Interviewer: The target is a bacterial polymerase nucleotidyl transferase domain-containing protein: MGLPAFNADGDLPPGVYLVTLADALARFGRGSAQRQVVAGRLARIHGLAASTGRLARFVVFGSFVTAKPDPRDVDVVLLMDDGFDVTATADDVAAVFDHAEADARLGASVFWATRSGAFGGEQAMIEYWQTRRDGRLRGILEIVPEQS

The starting antibody Fv, numbered sequentially along its heavy (H:) and light (L:) chains, is: VH: QVQLVQSGAEVKKPGASVKVSCKASGYTSDRYVISWVRQAPGQGIEWMGWILFDIGKANYAQKVQGRVTMTTDRSTSTAYMDLRSLRSDDTAVYYCAREAPYEGLLSDDSGREFVWGQGTTVTVSS VL: DVVMTQSPLSLPVTLGQPASISCRSSQSLLDGNSNTYLNWFQQRPGQSPRRLIYKVSNRASGVPDRFSGSGSGTDFTLKISRVEAEDVGFYYCMQRTEDSFTFGGGTKVEIK

Modelled complex:
């Protein structure tokens, strides 16, 4: 409900849209069997990342958050609290933070940094992922907790 | 076979400009940062700026702000550094270097390495 | 702005003996908690620099185990446990902030 219509290119208009996981899945996890599969992957990745207790920001970009009928995978960028140590995590959680493992085992394209390690700072990180490879801007999602 | 190959040596007069190229090969991703540094004869290493290769966003060191422009050409996998209004104290070896901007990016041998080009000597003399 | 100060500027060494290089920052590098982006580079005569150490103490791929890094806050050290002839050259520390790089002034290592 708080998300705008897709623009003429099939993207969300430029911006970072704060949504709950449930709202993101309701908007983008329907419409095809493929979207339901990818939605399941998103929910799993979010659950594993959140289980660390160190997840600061969770951003979804790429074809899943567009009008594309059958996106192949889910694209996320994770910002972890400083002090997060991936080597101290269980194997299935650690797979989220290894790009090749996440692709092979979880069907997801995952990028991550700690807050202080984000190249150019958090603002530049967000702007980077809003930028398509052809240079045009697009809308992306940030998954936030449910309000209590 | 990840490498950065830079353009050849340049001799310039004060007031001229120079454009140094840095061609990447052996990489499967364009999600990386190119940093430019220089080393004057007998001196240490001075950072000049960086550029995000795939989107062309640059950030320049204060000392060279206004005289330098960094660009990329994704079709040729080449980064450029253009330094204008040259002075004799711009005489240096100029290097490009590559690193990944974020953790967890695809690991080839250069995914986490700070890979350097071979250097380009620029001499500014009257 | 962070200033990185290396000492000594010149370090004559004897083959097979240990060597130690200090790098001090003008500000604590513990900002953002435990993620210190301090690197050490080696530049052999006539060559491009190469990274030896990243994030204070991690050896880069292919770097011999005689090289080690340590430190925190403002004080960092590169150690060579047993100097070899091929270790001659310049050594630089470098820190990365979120949007800039700062190098130390360098330390020349030479065999006496």
């Amino acid at each position: 409900m708080g998300l705008p219509a897709f623009n003429a290119d099939g993207d969300l208009p430029p911006g970072v849209y704060l949504v709950t996981l449930a709202d993101a899945l309701a908007r983008f996890g329907r419409g095809s069997a493929q979207r339901q599969v990818v939605a399941g992957r998103l929910a799993r990745i979010h659950g594993l990342a959140a289980s660390t207790g160190r997840l600061a920001r969770f951003v979804v970009f790429g074809s899943f958050v567009t009008a594309k009928p059958d996106p192949r995978d889910v694209d996320v960028v994770l910002l972890m609290d400083d002090g997060f140590d991936v080597t101290a995590t269980a194997d299935d959680v650690a797979a989220v933070f290894d790009h090749a493992e996440a692709d092979a085992r979880l069907g997801a394209s995952v990028f991550w940094a700690t807050r202080s390690g984000a190249f150019g700072g958090e603002q530049a990180m967000i702007e980077y992922w809003q930028t398509r490879r052809d240079g045009r801007l697009r809308g992306i999602l940030e998954i936030v907790p449910e309000q209590s | 076979q990840v490498q950065l190959v830079q353009s050849g040596a340049e001799v310039k007069k004060p007031g001229a400009s120079v454009k140094v190229s840095c061609k990447a090969s052996g990489y499967t991703s364009d999600r990386y940062v190119i940093s430019w540094v220089r080393q004057a004869p007998g001196q240490g290493i001075e950072w000049m700026g960086w550029i995000l290769f795939d989107i062309g966003k640059a950030n320049y060191a204060q000392k060279v702000q206004g005289r330098v422009t960094m660009t990329t050409d994704r079709s040729t996998s080449t980064a450029y550094m253009d330094l204008r209004s040259l002075r004799s104290d711009d005489t240096a070896v100029y290097y490009c270097a590559r690193e990944a901007p974020y953790e967890g990016l695809l690991s080839d041998d250069s995914g986490r390495e700070f890979v350097w080009g071979q250097g380009t000597t620029v001499t500014v003399s009257s | 702005d962070v200033v990185m100060t290396q000492s000594p500027l010149s370090l004559p060494v004897t083959l097979g003996q240990p060597a130690s290089i200090s790098c001090r920052s003008s500000q604590s590098l513990l900002d953002g908690n435990s993620n210190t982006y301090l690197n050490w580079f080696q530049q052999r005569p006539g060559q491009s620099p190469r990274r030896l150490i990243y994030k204070v103490s991690n050896r880069a791929s292919g770097v011999p185990d005689r090289f080690s890094g340590s430190g925190s806050g403002t004080d960092f050290t590169l150690k060579i446990s047993r100097v070899e002839a091929e270790d001659v050259g310049f050594y630089y520390c470098m820190q990365r902030t979120e949007d800039s790089f700062t190098f130390g002034g360098g330390t020349k290592v030479e065999i006496k």

Designer: All structures and binding effects here are computed, not measured.

Interviewer: The first round tries H:R31E. H:Arg31, in CDR-H1, packs against target Phe111 and Trp129, hydrogen-bonds to Tyr128 and lies near the like-charged Arg133. What's the predicted effect on binding?

Designer: Strongly negative, with no reliable pose, so the start remains our template. Arginine's fit against the aromatic rings probably outweighs any repulsion.

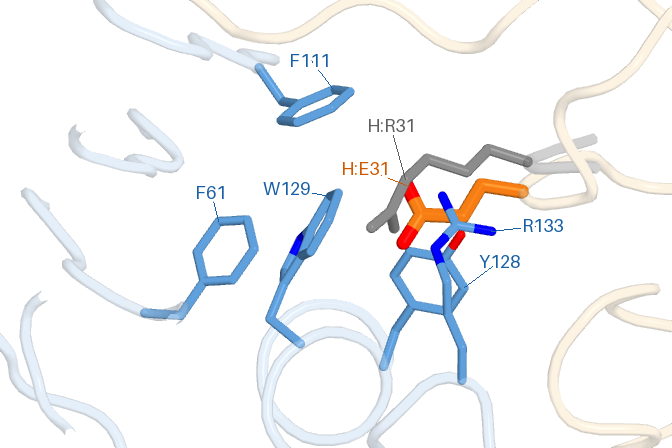
H:R31E overlaid on the earlier pose near Phe111, Tyr128 and Trp129, with old side chain gray, new orange and target blue. Dashes in these pictures mark polar contacts in a single prediction; the text counts only contacts that most of the models share.

Interviewer: Next come H:Y102F and L:E98T. H:Tyr102 rests on target Trp129, while L:Glu98 touches Gly121 and bonds backbone to backbone with Gly120. Do these swaps make a better binder?

Designer: Yes, by prediction, and this becomes the template. H:Phe102 reaches target Phe111, Met125, Tyr128 and Trp129, a greasy patch that may prefer a ring without a hydroxyl. L:Thr98 keeps the old contacts and adds Ser116 and Ala118. Either swap could be responsible.

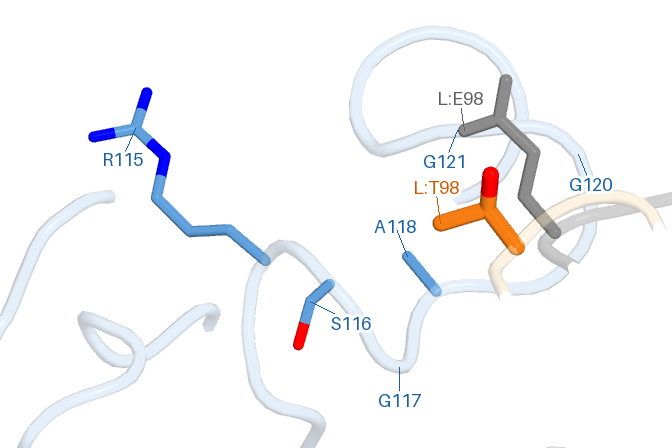
L:E98T beside target Ser116, Ala118, Gly120 and Gly121.

Interviewer: In CDR-L1, L:Gly32 has no steady contact and L:Tyr37 lies against target Gly117. Would L:G32R with L:Y37N be worth keeping?

Designer: No, predicted binding declines. Neither new residue holds the target, and L:Arg96 loses its hydrogen bond to Gly117. Asparagine may be too short to replace the ring, though the arginine could also contribute.

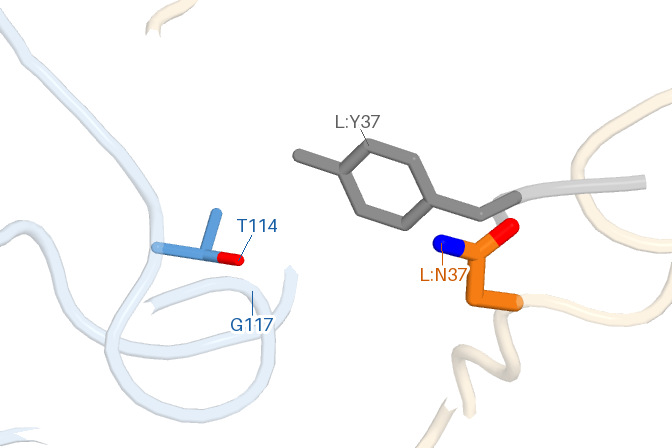
L:Y37N with target Thr114 and Gly117.

Interviewer: Now H:D54L, H:L105D and L:R96Y. H:Asp54 hydrogen-bonds to target Tyr128, H:Leu105 touches His99, and L:Arg96 engages the Gly117 backbone and Phe119. Does this variant bind less or more avidly than the template?

Designer: Far less avidly in the model, which finds no dependable pose. Losing hydrogen bonds or putting charge at a nonpolar contact could each hurt.

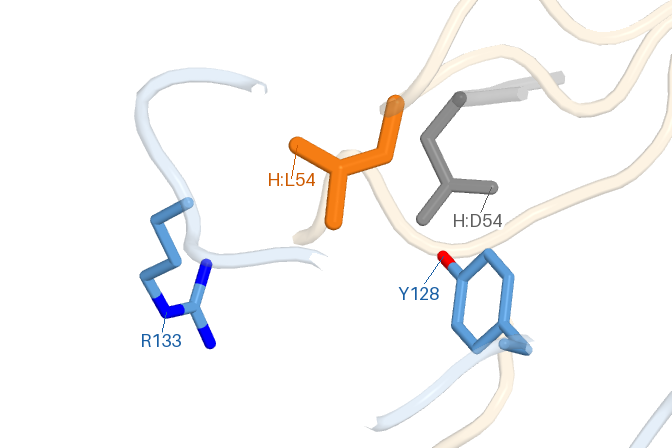
H:D54L near target Tyr128 and Arg133.

Interviewer: H:Glu103 lies against target Trp112, their backbones bonded, and L:Phe101 contacts Phe119. Do H:E103I and L:F101Y weaken or strengthen the association?

Designer: They are predicted to weaken it greatly, leaving the pose uncertain. Branched isoleucine might disturb the backbone pairing, or the added hydroxyl might crowd Phe119.

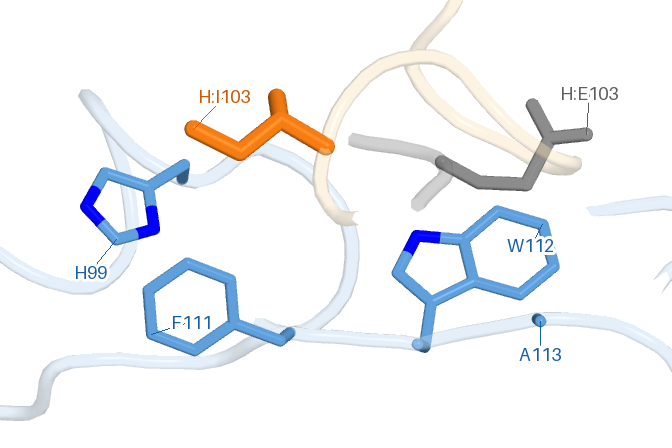
H:E103I overlaid on the earlier pose near target Phe111 and Trp112.

Interviewer: H:Glu99, in CDR-H3, also touches target Phe119. What's the effect of H:E99L?

Designer: Positive in the prediction, and it joins the template. Leucine keeps that contact, probably sparing the cost of burying a charge beside the ring.

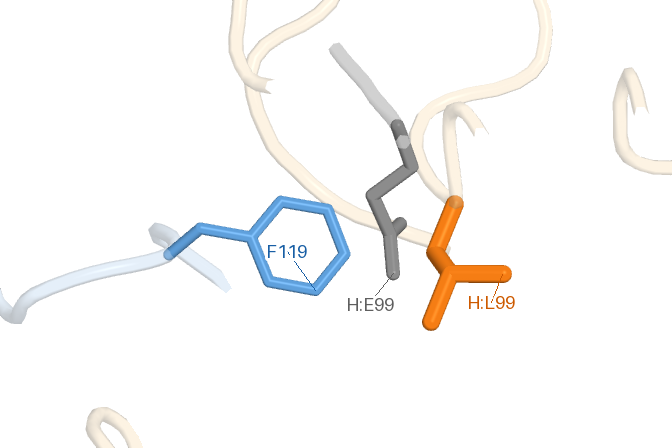
H:E99L beside target Phe119.

Interviewer: H:Gly104 only grazes target His99 and Val110 through Trp112. Does H:G104A make a better binder?

Designer: No, a much worse one is predicted, with no trustworthy pose. Such light contacts don't explain it; the loop's shape may be involved.

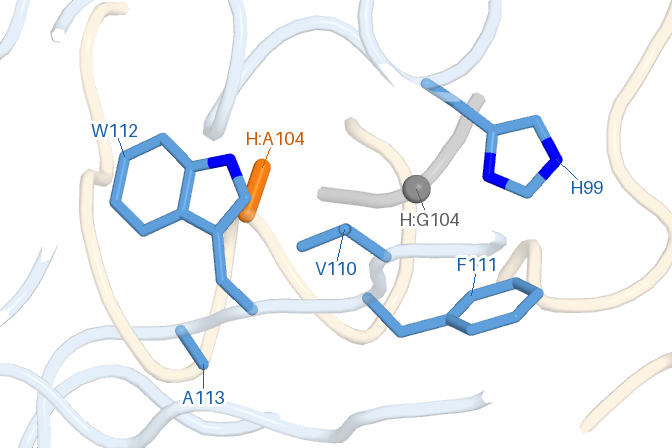
H:G104A overlaid on the earlier pose near target His99, Phe111 and Trp112.

Interviewer: Now H:R31E with H:L52K. H:Arg31 currently lies against target Phe111, Tyr128 and Trp129, and H:Leu52 brushes Tyr128. Worth keeping?

Designer: No, computed binding falls sharply, without a credible pose. H:R31E did that alone earlier, so we learn little about the lysine.

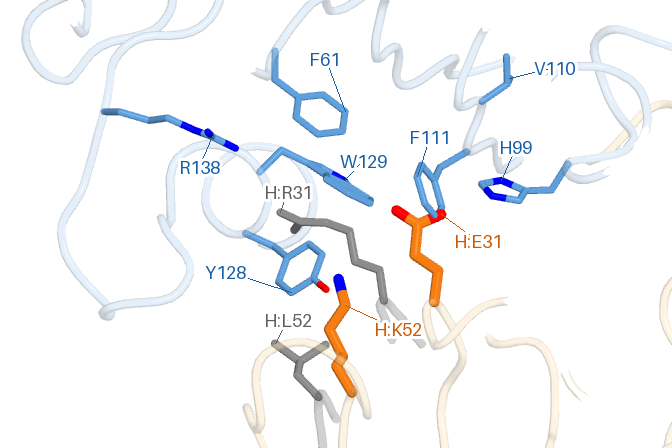
H:R31E and H:L52K overlaid on the earlier pose near target Phe111, Tyr128 and Trp129.

Interviewer: L:Tyr37 now hydrogen-bonds to target Thr114, Ser116 and Gly117, packing against the latter two. Does L:Y37F bind less or more avidly?

Designer: More avidly, the model says, so the template takes it. Only the Gly117 packing remains. The ring seems to be what matters, and the hydroxyl's bonds may not repay the cost of shedding water.

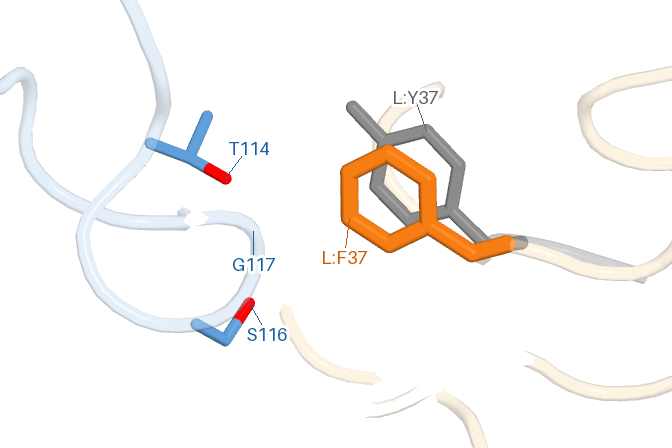
L:Y37F near target Thr114, Ser116 and Gly117, with the old binder overlaid on the new pose.

Interviewer: Next, H:D54E and L:N35D. H:Asp54 packs and bonds with target Tyr128; L:Asn35 touches Thr114 and bonds to the Asp82 and Phe84 backbones. Do they weaken or strengthen the association?

Designer: They weaken it considerably in the prediction. H:Glu54 keeps the bond but not the packing. L:Asp35 bonds to the Gly83 backbone but sits near target Asp82, where repulsion is plausible. Several CDR-H3 contacts also disappear.

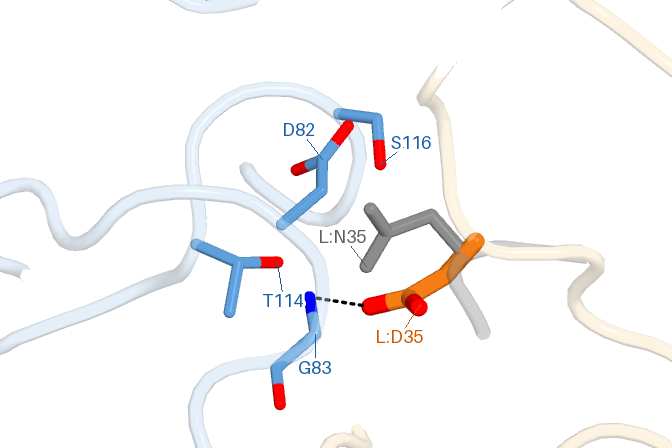
L:N35D near target Asp82 and Gly83, with the old binder overlaid on the new pose.

Interviewer: L:Asp31 just skims target Asp82 and Ser116. What's the effect of L:D31H?

Designer: Strongly negative, as modelled. Histidine skims the same residues, but the pose shifts, separating H:Phe102 from target Phe111 and H:Gly104 from His99. The local contacts don't show why.

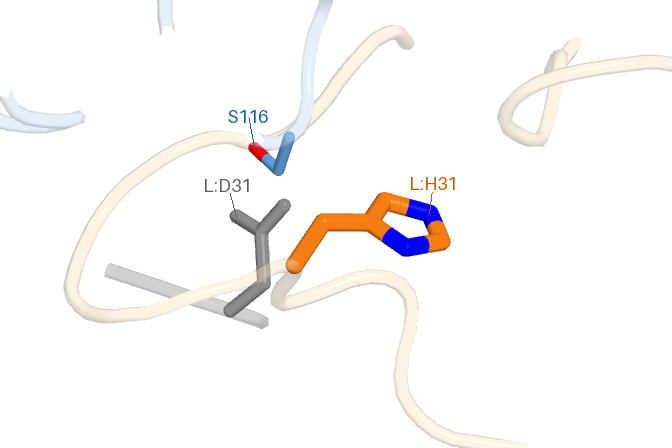
L:D31H near target Ser116, with the old binder overlaid on the new pose.

Interviewer: H:Val33 sits against target Phe119. Does H:V33T make a better binder?

Designer: No, a far worse one by prediction. Threonine loses that contact, the pose moves, and H:Trp50 and H:Pro101 leave Phe119 too. The size is similar, so the polar hydroxyl is the likely cause.

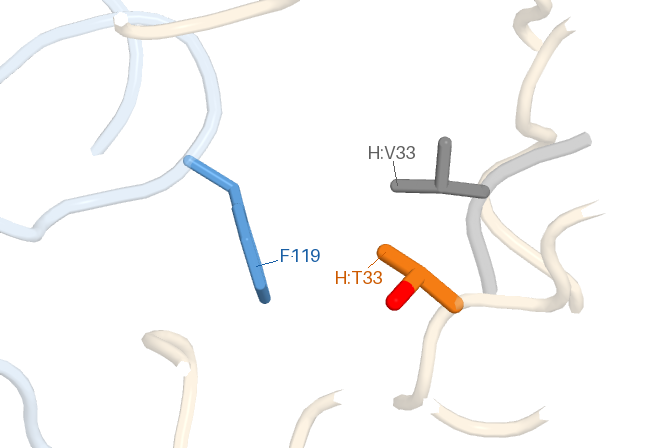
H:V33T near target Phe119.

Interviewer: Now L:D31H with L:T98Q. L:Asp31 is marginal, while L:Thr98 touches target Ser116, Ala118 and Gly121 and bonds to Gly120. Worth keeping?

Designer: No, predicted binding declines. L:His31 meets Ser116 and L:Gln98 adds a bond to the Arg115 backbone, but H:Pro101 and H:Gly104 lose contacts. The drop is smaller than with histidine alone, so glutamine may partly compensate.

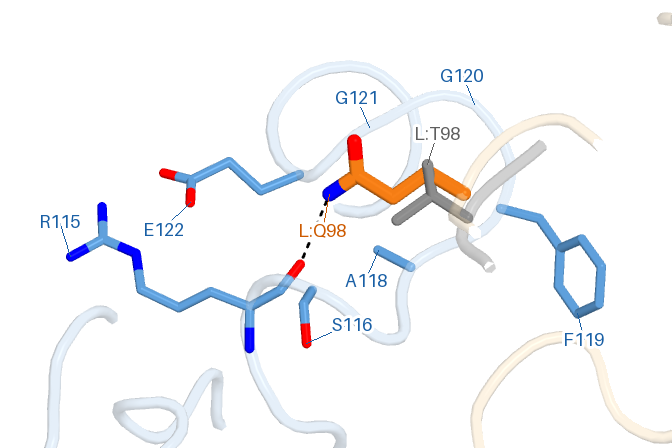
L:T98Q near target Arg115, Ser116 and Gly120.

Interviewer: Next are H:L52Q, H:G104K and L:S34N. H:Leu52 brushes target Tyr128, H:Gly104 has a backbone bond with His99, and L:Ser34 grazes Phe84 and Asp85. Less or more avid?

Designer: Much less avid in the model, with no convincing pose. Lysine might disturb CDR-H3, but the three swaps can't be separated.

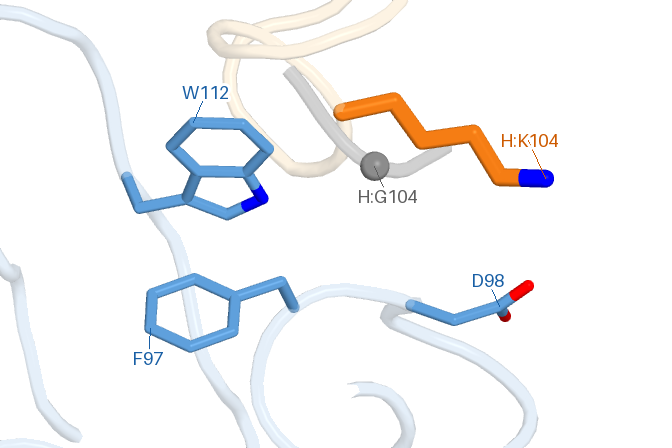
H:G104K near target Phe97, Asp98 and Trp112.

Interviewer: Consider H:D54Y, L:L29R and L:D99S. H:Asp54 still engages target Tyr128, L:Leu29 has no steady contact, and L:Asp99 hardly reaches Gly120. Do they weaken or strengthen the association?

Designer: They are predicted to strengthen it, and all enter the template. H:Tyr54 lies against target Tyr128, Thr131 and Arg133 and hydrogen-bonds to the backbone from Thr131 through Arg133. Neither new light-chain residue makes steady contact, so tyrosine's reach is the likeliest explanation, though it isn't tested alone.

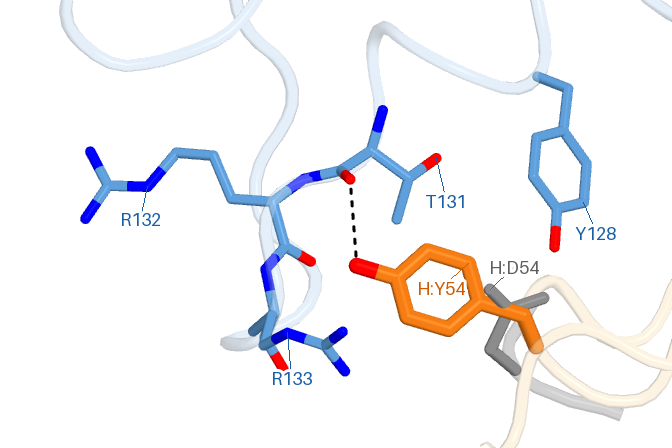
H:D54Y with target Tyr128, Thr131, Arg132 and Arg133.

Interviewer: H:Gly104 has its backbone bond to target His99. What's the effect of H:G104H?

Designer: About neutral in the prediction, so the template stands. Histidine makes no steady contact. That bond appears dispensable on this template, and simple crowding can't readily explain alanine's earlier result.

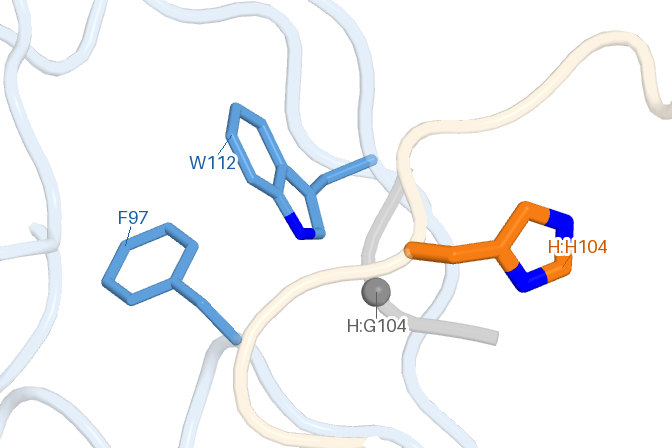
H:G104H near target Phe97 and Trp112.

Interviewer: H:Glu103 pairs with target Trp112, and H:Leu105 lies against His99 and Phe111. Do H:E103S and H:L105G make a better binder?

Designer: No, a worse one is expected. Both new residues only graze the target, and the backbone bonds to Trp112 and His99 go. Smaller residues probably provide less packing and a looser loop.

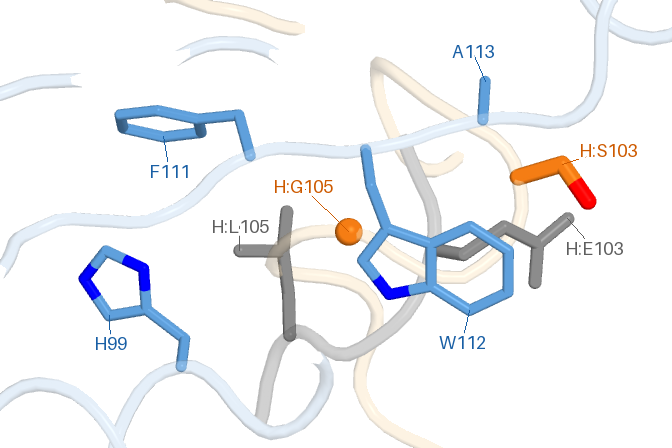
H:E103S and H:L105G near target His99, Phe111 and Trp112.

Interviewer: Which design comes out best?

Designer: The template carrying H:D54Y, H:E99L, H:Y102F, L:L29R, L:Y37F, L:E98T and L:D99S. Its modelled interface is confident, and it is predicted to bind far better than the start: VH: QVQLVQSGAEVKKPGASVKVSCKASGYTSDRYVISWVRQAPGQGIEWMGWILFYIGKANYAQKVQGRVTMTTDRSTSTAYMDLRSLRSDDTAVYYCARLAPFEGLLSDDSGREFVWGQGTTVTVSS VL: DVVMTQSPLSLPVTLGQPASISCRSSQSRLDGNSNTFLNWFQQRPGQSPRRLIYKVSNRASGVPDRFSGSGSGTDFTLKISRVEAEDVGFYYCMQRTTSSFTFGGGTKVEIK

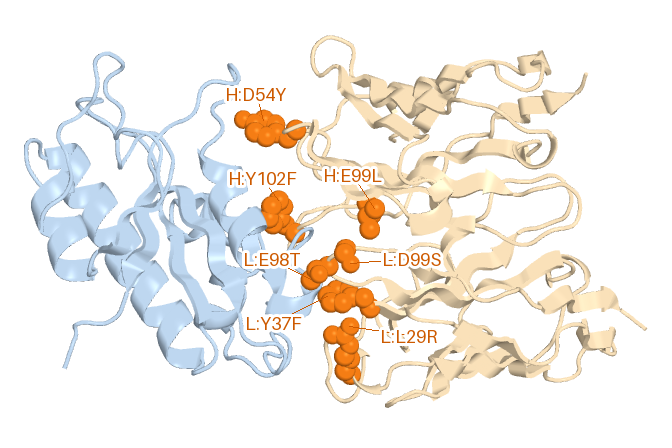
The final complex, with target pale blue, binder pale orange and changed side chains as orange spheres.

Interviewer: What does this target want from a binder?

Designer: The predictions favor nonpolar packing around target Phe119, from H:Val33, H:Trp50, H:Leu99, H:Pro101 and L:Phe101. At the Phe111, Tyr128 and Trp129 patch, they favor H:Arg31 and an aromatic H:Phe102, with H:Tyr54 reaching the nearby backbone. L:Phe37 supplies a plain ring against target Gly117, while L:Arg96, L:Thr98 and H:Glu103 bond to target backbone.

They disfavor glutamate at H:31, polar side chains at H:33 and H:99, alanine at H:104 and histidine at L:31. Less certainly, since those swaps came in combinations, they argue against an acid at L:35 and against shrinking H:Glu103 and H:Leu105.